# Mutations in an antibody Fv directed at an Actinomyces AMP-dependent synthetase/ligase domain-containing protein

The binder covered a largely helical surface, with adjoining loops, on an AMP-dependent synthetase/ligase domain-containing protein from Actinomyces. Acidic and nonpolar side chains lay side by side there. All structures and effects described here were computed, and none was measured.

Target sequence: MAGSGPEARRRREDLVLVEGERYPVGERMHTLTPRLAEATARSRAVLIDAAAHREVVTYGELSELIGGLVLPRHMGPLLHMVGHDCAARGEPDLPALVVSAATGEVGTPDGDWAPPQRLACWERWGRAD

Starting Fv: VH: EVQLVQSGAEVKKPGSSVKVSCKASGGTSEIYPVSWVRQAPGQGLEWMGVILAGFGITNYAQKFQGRVTITADESTSTAYMELSSLRSEDTAVYYCARPRGVSRRDLSWGQGTLVTVSS VL: NFMLTQPHSVSESPGKTVTISCTRSSGSFKDKSVQWYQQRPGSAPTTVIYEANKRPSGVPDRFSGSIDSSSNSASLTISGLKTEDEADYYCQSSEGLLSPGVFGGGTKLTVL

Computed backbone of the complex, before any changes:
Amino acid sequence: MAGSGPEARRRREDLVLVEGERYPVGERMHTLTPRLAEATARSRAVLIDAAAHREVVTYGELSELIGGLVLPRHMGPLLHMVGHDCAARGEPDLPALVVSAATGEVGTPDGDWAPPQRLACWERWGRAD
Amino acid sequence: EVQLVQSGAEVKKPGSSVKVSCKASGGTSEIYPVSWVRQAPGQGLEWMGVILAGFGITNYAQKFQGRVTITADESTSTAYMELSSLRSEDTAVYYCARPRGVSRRDLSWGQGTLVTVSS
Amino acid sequence: NFMLTQPHSVSESPGKTVTISCTRSSGSFKDKSVQWYQQRPGSAPTTVIYEANKRPSGVPDRFSGSIDSSSNSASLTISGLKTEDEADYYCQSSEGLLSPGVFGGGTKLTVL
Repeated sequence: MAGSGPEARRRREDLVLVEGERYPVGERMHTLTPRLAEATARSRAVLIDAAAHREVVTYGELSELIGGLVLPRHMGPLLHMVGHDCAARGEPDLPALVVSAATGEVGTPDGDWAPPQRLACWERWGRAD
Repeated sequence: EVQLVQSGAEVKKPGSSVKVSCKASGGTSEIYPVSWVRQAPGQGLEWMGVILAGFGITNYAQKFQGRVTITADESTSTAYMELSSLRSEDTAVYYCARPRGVSRRDLSWGQGTLVTVSS
Repeated sequence: NFMLTQPHSVSESPGKTVTISCTRSSGSFKDKSVQWYQQRPGSAPTTVIYEANKRPSGVPDRFSGSIDSSSNSASLTISGLKTEDEADYYCQSSEGLLSPGVFGGGTKLTVL
């Protein structure tokens, strides 16, 4: 995997997004900093694993599972980056798997987008039967 | 369902180290916590620490900090717990536990590994 | 930093109902943070309740769990007691998946 050339890779192999580039988060642009890129890559791995088991992940669980790189209250930019990476790969929207512990639904005011995407994620990565 | 098989019983001398293995089968998760818990003869369960397999994030009980090392080898689906500077009080059955598959809080347990520390 | 307190032992006759308490010393229980383990002599623990009131596949529905916020306690209830239920029972709670898993001292259930 990471054996070709120098050990220092200039692009991440675990994301299609490019570290240091800017991406939309709502009405603003956010830079994919090294910390946010690492959190995005870890979040992607966690969410694919959850999809494989037809599960969801709470904001608090995700924060803990990525080593605390992003606190639960700061998940907006992170989840947008995960979504951008999914879109760039032609994949369903893994952020749909991240839900509030209190409600079991996504944290956005209009959550109607999430149930179809959640099902698509489970179908894409699911390992049922 | 995840099944956990631990390495066999060990007899150790004071001051030595022990490394217990915990091999998983039946699981498909790549990112999951593995906890280590011990039980001295006639005593209750005592949490020692956890590793998040995949990212290698560890957390150890203060009592064991500096003596315990928990690792995971993703290529063999095996977690390890190493306890150094053994004393007679470390005589116990050592268990690993990790999610069974449906919930991260529904744990499967290994069969336990008896470590006897005696001179 | 909290402790979990369980009675040392409880006993009851076959067919009856027993409740084992688990009281938290500080802070409130959260439903997702409470597990119960059964340990028969010479055997590894097994999960009988997770997330306060959920049963793993294969655990009989005569095992149930609850939280009483007023007493800051969790309870394991076993109805229709069978002699095979004789075991040690541990409650466990943690503040997160990678946080210390605090155990109660254990309760020996005797079925007479």

Binder residues are marked HC (heavy chain) or LC (light chain), and unmarked residues belong to the target. Numbering is sequential along each chain and follows no antibody scheme.

In the starting complex, CDR-H1 lay along A45, V46, D49 and H53, while CDR-H2 met R42, V46 and L65. CDR-H3 and CDR-L3 together covered E61, E64 and L65. Each mutant was built on and compared with the template, the best design up to that point.

## 1. HC S29I + HC R104I

The HC S29I + HC R104I mutant was predicted to be a far weaker binder than the template. HC S29 had hydrogen-bonded to D49 and H53, and HC R104 had rested against L65. Isoleucine lacks the serine hydroxyl and branches close to the backbone, so either mutation could have disturbed the fit. The mutant could not be placed reliably on the target.

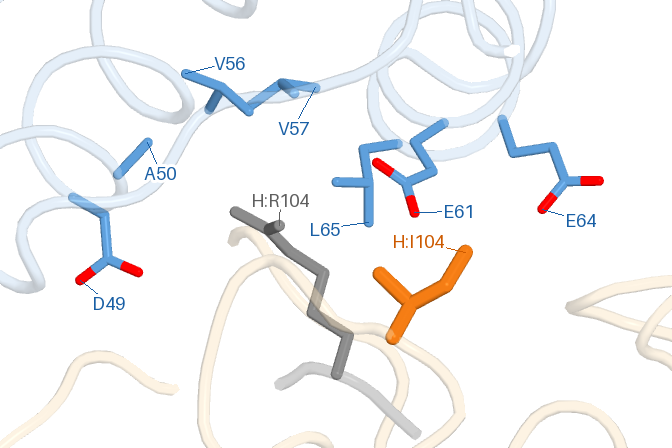
HC R104I near target D49, E61 and L65, with the old side chain in gray, the new one in orange and target residues in blue. Only one of the repeated predictions is pictured each time, with dashes for its possible hydrogen bonds; the discussion ignores those that don't recur across predictions.

## 2. HC E30D + HC F55Y + HC R105G

Binding was modelled for HC E30D + HC F55Y + HC R105G, and the combination hurt it severely. HC E30 had made a backbone hydrogen bond to D49, HC F55 had nestled among R42, V46 and L65, and HC R105 had formed a salt bridge with E61. Glycine cannot keep that ion pair, but the mutant's pose was uncertain and the mutations' effects could not be separated.

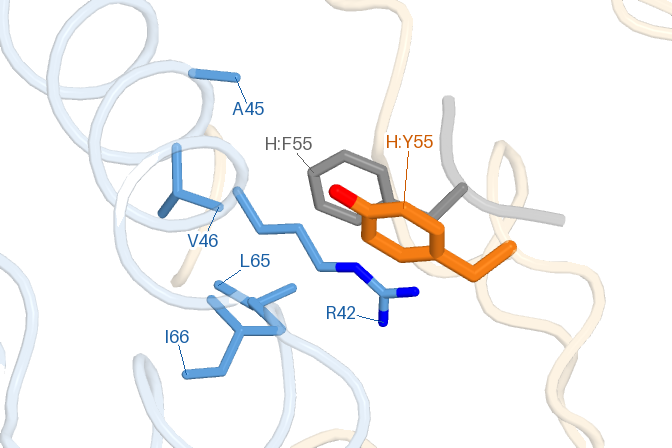
HC F55Y beside target R42, V46 and L65.

## 3. HC R105H + LC L97Y

In the predicted complex, HC R105H + LC L97Y was a strongly affinity-reducing change. HC R105 had paired with E61, while LC L97 had lain against E61 and L65 with a backbone hydrogen bond to E64. No dependable pose emerged. A shorter, mostly neutral histidine probably served E61 poorly, and tyrosine may have crowded the same area.

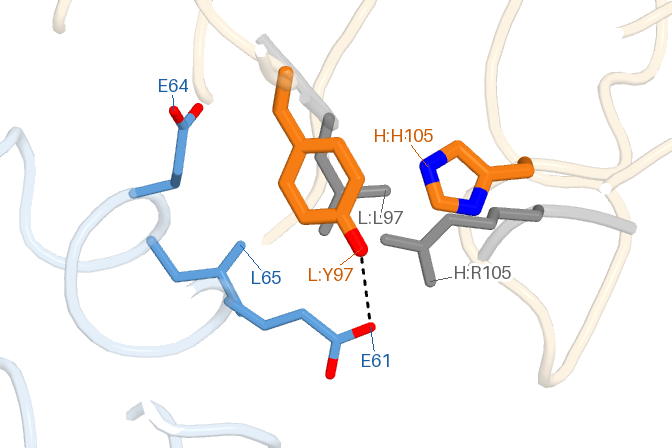
LC L97Y and HC R105H with target E61, E64 and L65.

## 4. HC R100N

The computed outcome of HC R100N was a gain in binding, and this mutant became the template. Neither arginine nor asparagine at this CDR-H3 position held a consistent contact with the target, so contacts did not explain the gain. An indirect effect on loop shape was possible.

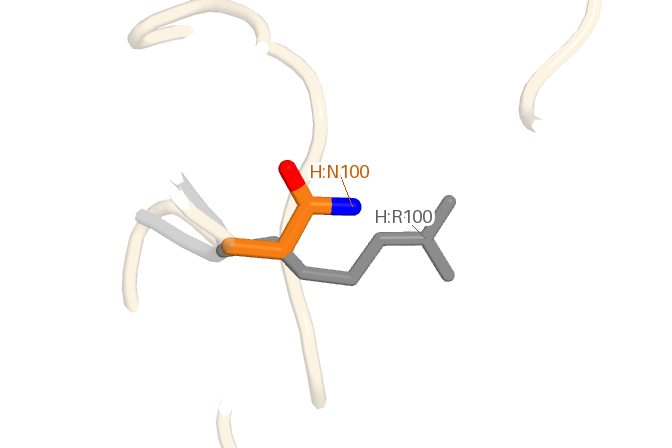
HC R100N, with no target residue near enough to be drawn.

## 5. HC V102G

The HC V102G mutant was about equal to the template in predicted binding and was not kept. The valine, in CDR-H3, had only grazed E55, and glycine made similarly faint contact with H53 and E55. In this pose the side chain apparently contributed little.

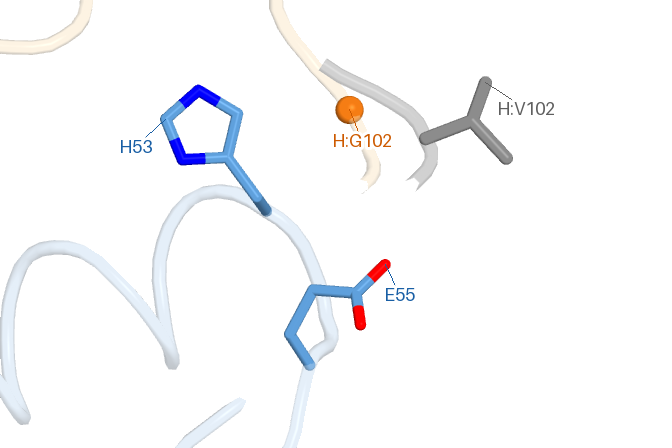
HC V102G near target H53 and E55.

## 6. LC L98H

Binding was computed for LC L98H, which hurt it greatly. The leucine, in CDR-L3, had pressed against E64 and made a backbone hydrogen bond to it. With histidine, the Fv had no well-defined position on the target. A flat, polar ring may have been a poor match for a site that accommodated a branched aliphatic group.

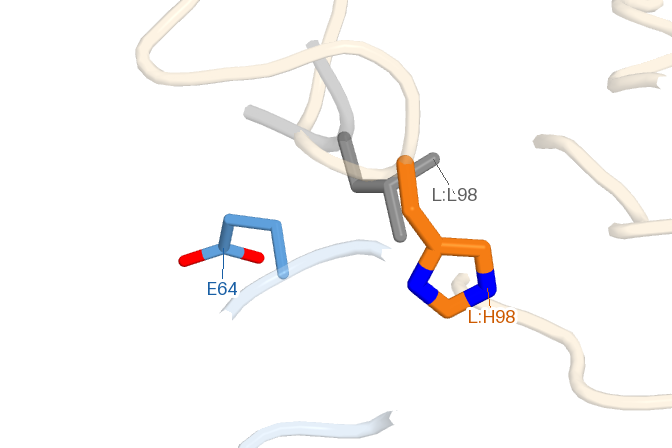
LC L98H next to target E64.

## 7. HC E30I + LC G101L

For the modelled complex, HC E30I + LC G101L was an affinity-enhancing change, and both mutations were carried forward. The backbone hydrogen bond between HC E30 and D49 disappeared, and neither new residue engaged the target steadily. The pose shifted, however: HC I31 and HC Y32 settled against D49, and HC Y32 hydrogen-bonded to it. HC T28 left R127, and HC R104 lost a salt bridge with E55. The new hold on D49 may have outweighed these losses, though neither mutation could be credited alone.

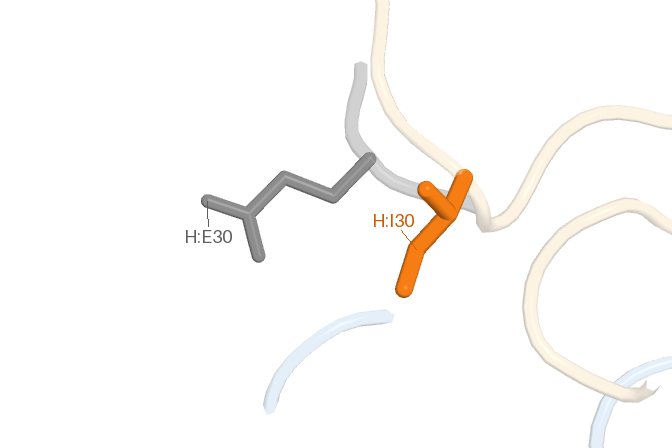
HC E30I, with the old binder laid onto the new pose and no target residue close enough to be drawn.

## 8. HC F55V

The predicted result of HC F55V was a gain in binding, and the mutation entered the template. In the shifted pose, this CDR-H2 phenylalanine had contacted R42, I66, G67 and L69. Valine kept all but L69, while LC L98 lost its packing against E64. The contacts did not account for the gain, although a compact nonpolar group may have fitted this pose more easily.

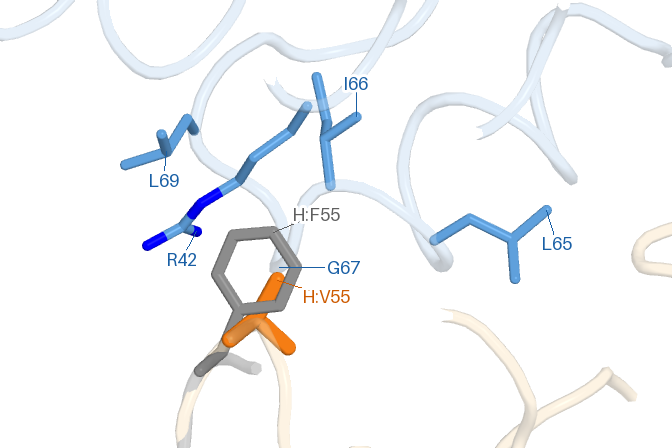
HC F55V among target R42, I66, G67 and L69.

## 9. HC G54M + HC V55F + HC P99A

The HC G54M + HC V55F + HC P99A mutant was predicted to be a stronger binder than the template and replaced it. The pose moved again, and the returning phenylalanine sat against R42, V46 and L65. HC M54 brushed A45 where glycine had brushed R42, and HC position 99 still made no lasting contact.

Elsewhere, HC R104 gained packing against H53 and a salt bridge with E55, while LC E51 came near the like charge of E55. HC I31 withdrew from D49, and HC V102 from A50 and L65. The preferred size at HC position 55 may have depended on the pose, but the other mutations could equally have carried the gain.

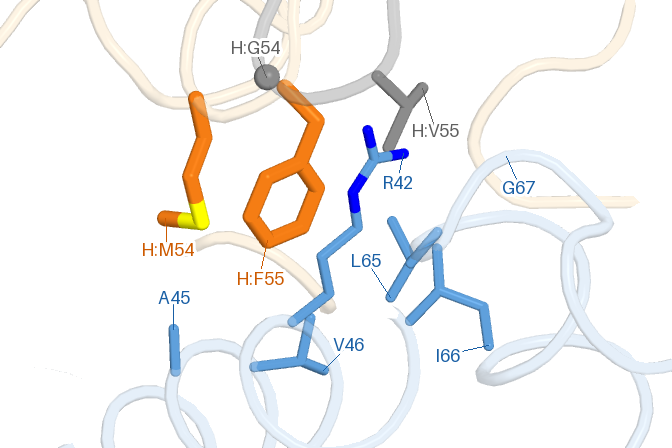
HC V55F and HC G54M with target R42, A45, V46 and L65.

## 10. LC L98Y

Binding was modelled for LC L98Y, which weakened it sharply. Tyrosine preserved the leucine's backbone hydrogen bond to E64 and its packing against E64 and L65, so local contacts did not explain the drop. In CDR-H2, however, HC L52 parted from L65 and HC I57 from G67. The larger ring may have altered how the whole Fv was seated.

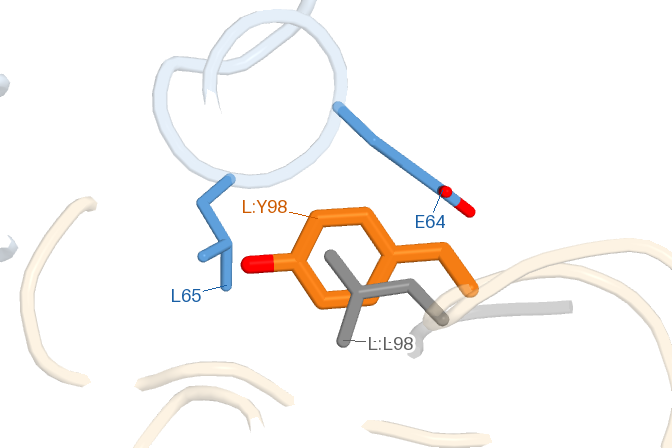
LC L98Y against target E64 and L65.

## 11. HC R105I

In the computed complex, HC R105I was a strongly affinity-reducing change. The salt bridge with E61 vanished, isoleucine found no stable contact in its place, and LC L98 lost touch with L65. This single mutation pointed to the ion pair as an anchor, in keeping with the glycine and histidine combinations in mutants 2 and 3.

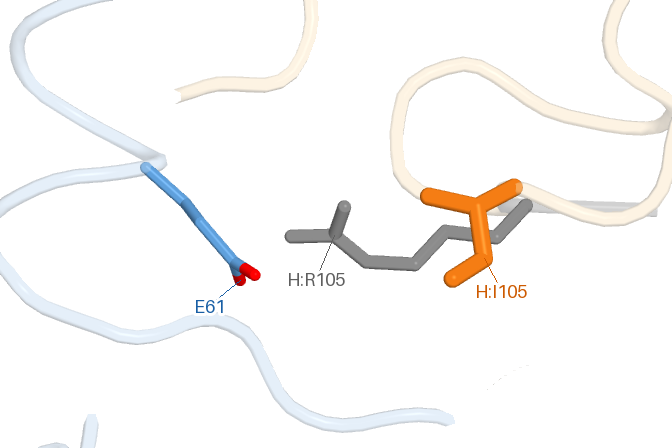
HC R105I near target E61.

## 12. HC G101K + LC L98F

The predicted outcome of HC G101K + LC L98F was a large loss of binding. HC G101 had skimmed D49 and H53, whereas lysine leaned on E55. LC F98 retained only a marginal contact with E64, without the leucine's backbone hydrogen bond or its packing against E64 and L65.

The pose shifted, bringing HC I31 onto D49 and HC M54 onto A45, but separating HC F55 from L65 and HC I57 from G67. HC N100 also lost a backbone hydrogen bond to H53. A ring at LC position 98 was again a plausible cause, although the lysine may have contributed.

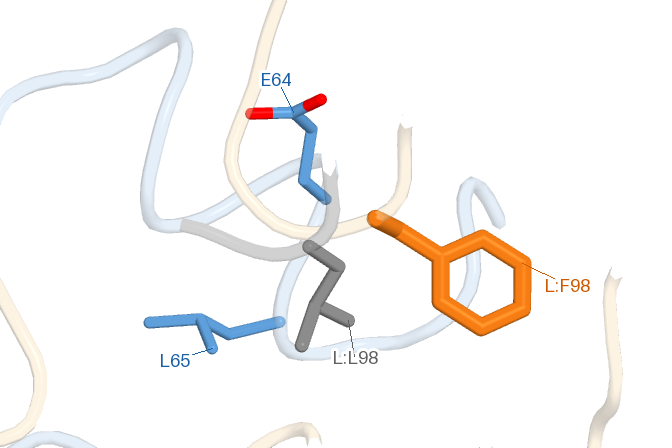
LC L98F beside target E64 and L65.

## 13. LC S28R

The LC S28R mutant was essentially no different from the template in computed binding and was not retained. Neither residue at this CDR-L1 position had a steady partner on the target. Extra positive charge seemed to bring no benefit without an acid to pair with.

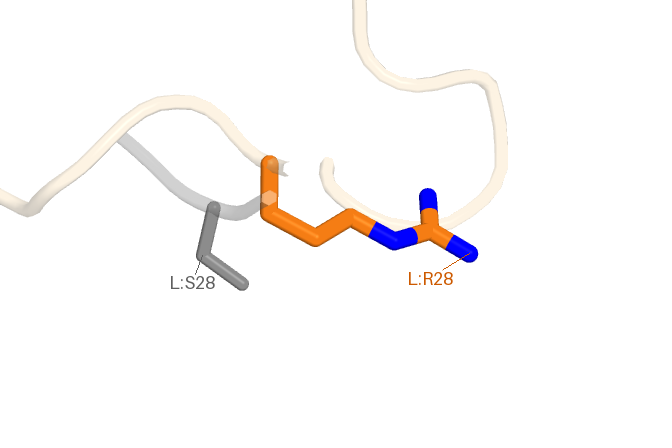
LC S28R, with no target residue sufficiently close to be shown.

## 14. HC S103N + LC E51H

Binding was computed for HC S103N + LC E51H, which neither helped nor hurt it. HC S103 had lightly touched A50, E55, V57 and L65, whereas asparagine hydrogen-bonded to E61 and the backbone of V56. LC H51 removed the like-charge pairing with E55, and HC Y32 and HC V102 gained packing against H53 and L65, respectively. The cost of stripping water from polar groups may have offset these apparent gains. The template was unchanged.

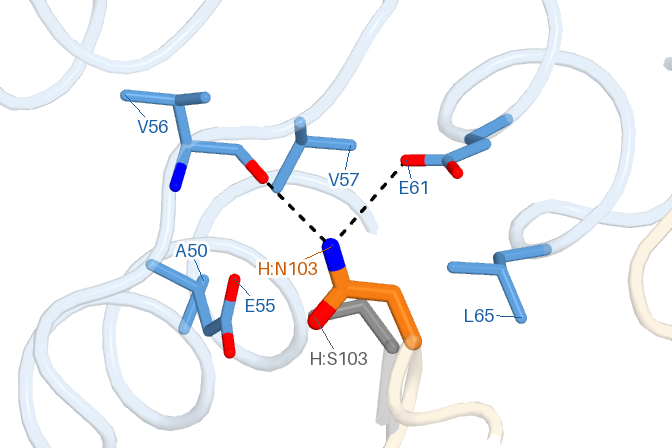
HC S103N among target E55, V56, V57 and E61.

## 15. LC D31S

For the predicted complex, LC D31S was an affinity-neutral change and was not carried forward. The aspartate, in CDR-L1, had sat close to the similarly charged E61, and serine made no persistent contact. Any repulsion was probably weak, perhaps because HC R105 already balanced the charge of E61.

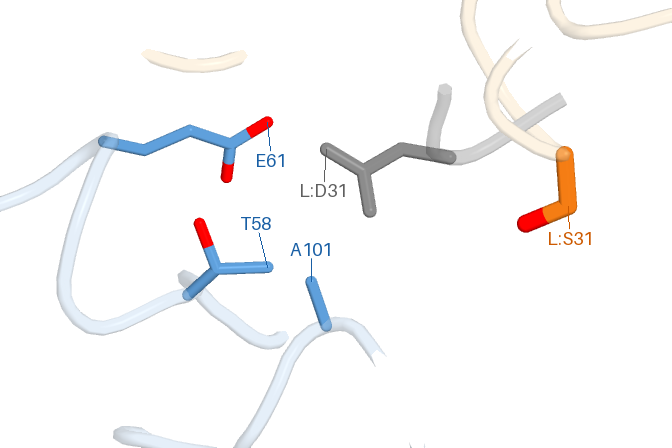
LC D31S near target T58, E61 and A101.

## 16. HC F55Y

The modelled result of HC F55Y was a large loss of binding. Tyrosine stayed against R42 but exchanged the phenylalanine's contacts with V46 and L65 for I66. The salt bridge from HC R104 to E55 was lost, as were LC L98 packing against L65 and the backbone hydrogen bond between LC S99 and E64. New contacts from HC I31 to D49, HC V102 to A50 and HC S103 to V56 did not compensate. Since valine and phenylalanine had both been accommodated, the hydroxyl was probably too polar or reached too far for this patch.

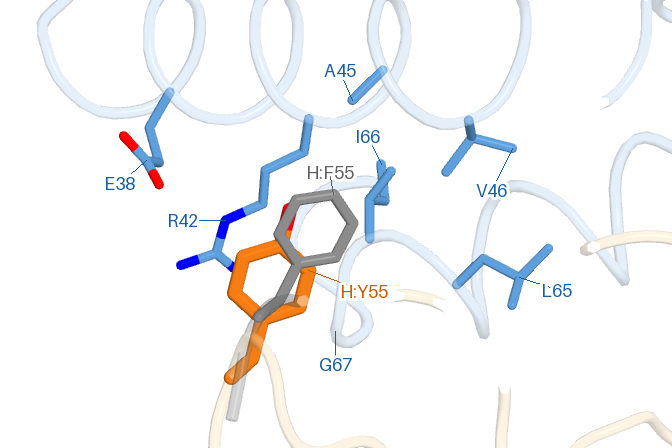
HC F55Y with target R42, V46, L65 and I66.

## 17. HC I57E + HC N100S + LC K54E

The HC I57E + HC N100S + LC K54E mutant was predicted to be a much weaker binder than the template. HC I57 had lain over G67, HC N100 had made a backbone hydrogen bond to H53, and LC K54 had had no regular contact. The mutant's placement was too uncertain to interpret. Added negative charge facing an acidic surface and the loss of nonpolar packing were both plausible causes.

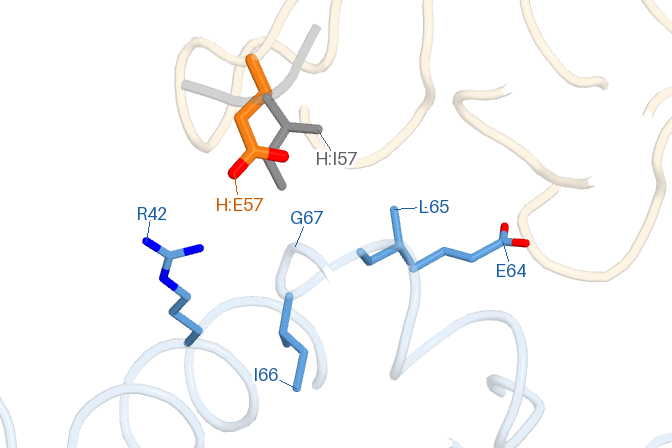
HC I57E near target E64, L65, I66 and G67.

## Final design and the preferences of the target

Mutant 9 was the best design overall and was predicted to bind far better than the starting Fv, with a confidently modelled interface. It carried HC E30I + HC G54M + HC P99A + HC R100N + LC G101L, and HC position 55 had returned to phenylalanine.

Final Fv: VH: EVQLVQSGAEVKKPGSSVKVSCKASGGTSIIYPVSWVRQAPGQGLEWMGVILAMFGITNYAQKFQGRVTITADESTSTAYMELSSLRSEDTAVYYCARANGVSRRDLSWGQGTLVTVSS VL: NFMLTQPHSVSESPGKTVTISCTRSSGSFKDKSVQWYQQRPGSAPTTVIYEANKRPSGVPDRFSGSIDSSSNSASLTISGLKTEDEADYYCQSSEGLLSPLVFGGGTKLTVL

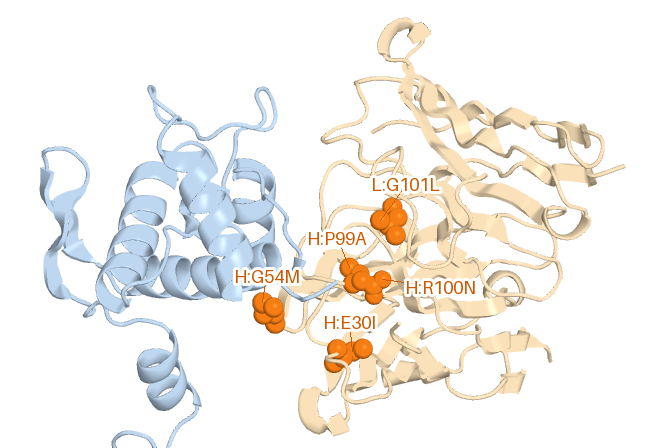
The whole final complex, with the target in pale blue, the binder in pale orange and side chains that differ from the start as orange spheres.

The retained mutations made little direct contact and may have acted by adjusting loop shape and pose. At the interface, the predictions favored nonpolar side chains around L65, supplied by HC L52, HC F55, LC L97 and LC L98, with HC I57 over G67 and HC V102 against V46 and D49. They also favored arginines facing the nearby acids, most clearly HC R105 at E61 and, less certainly, HC R104 at E55. Hydrogen bonds completed the site, linking HC Y32 to D49, HC N100 to H53, and LC L97, LC L98 and LC S99 to E64, mostly through backbone atoms.

Extra hydrogen bonds, relief of like-charge contacts and an unpaired arginine brought no clear computed benefit. The predictions favored keeping arginine at HC position 105, leucine at LC position 98 and a nonpolar residue suited to the pose at HC position 55. They argued against rings at LC position 98, tyrosine at HC position 55 and, more tentatively, added acidic residues.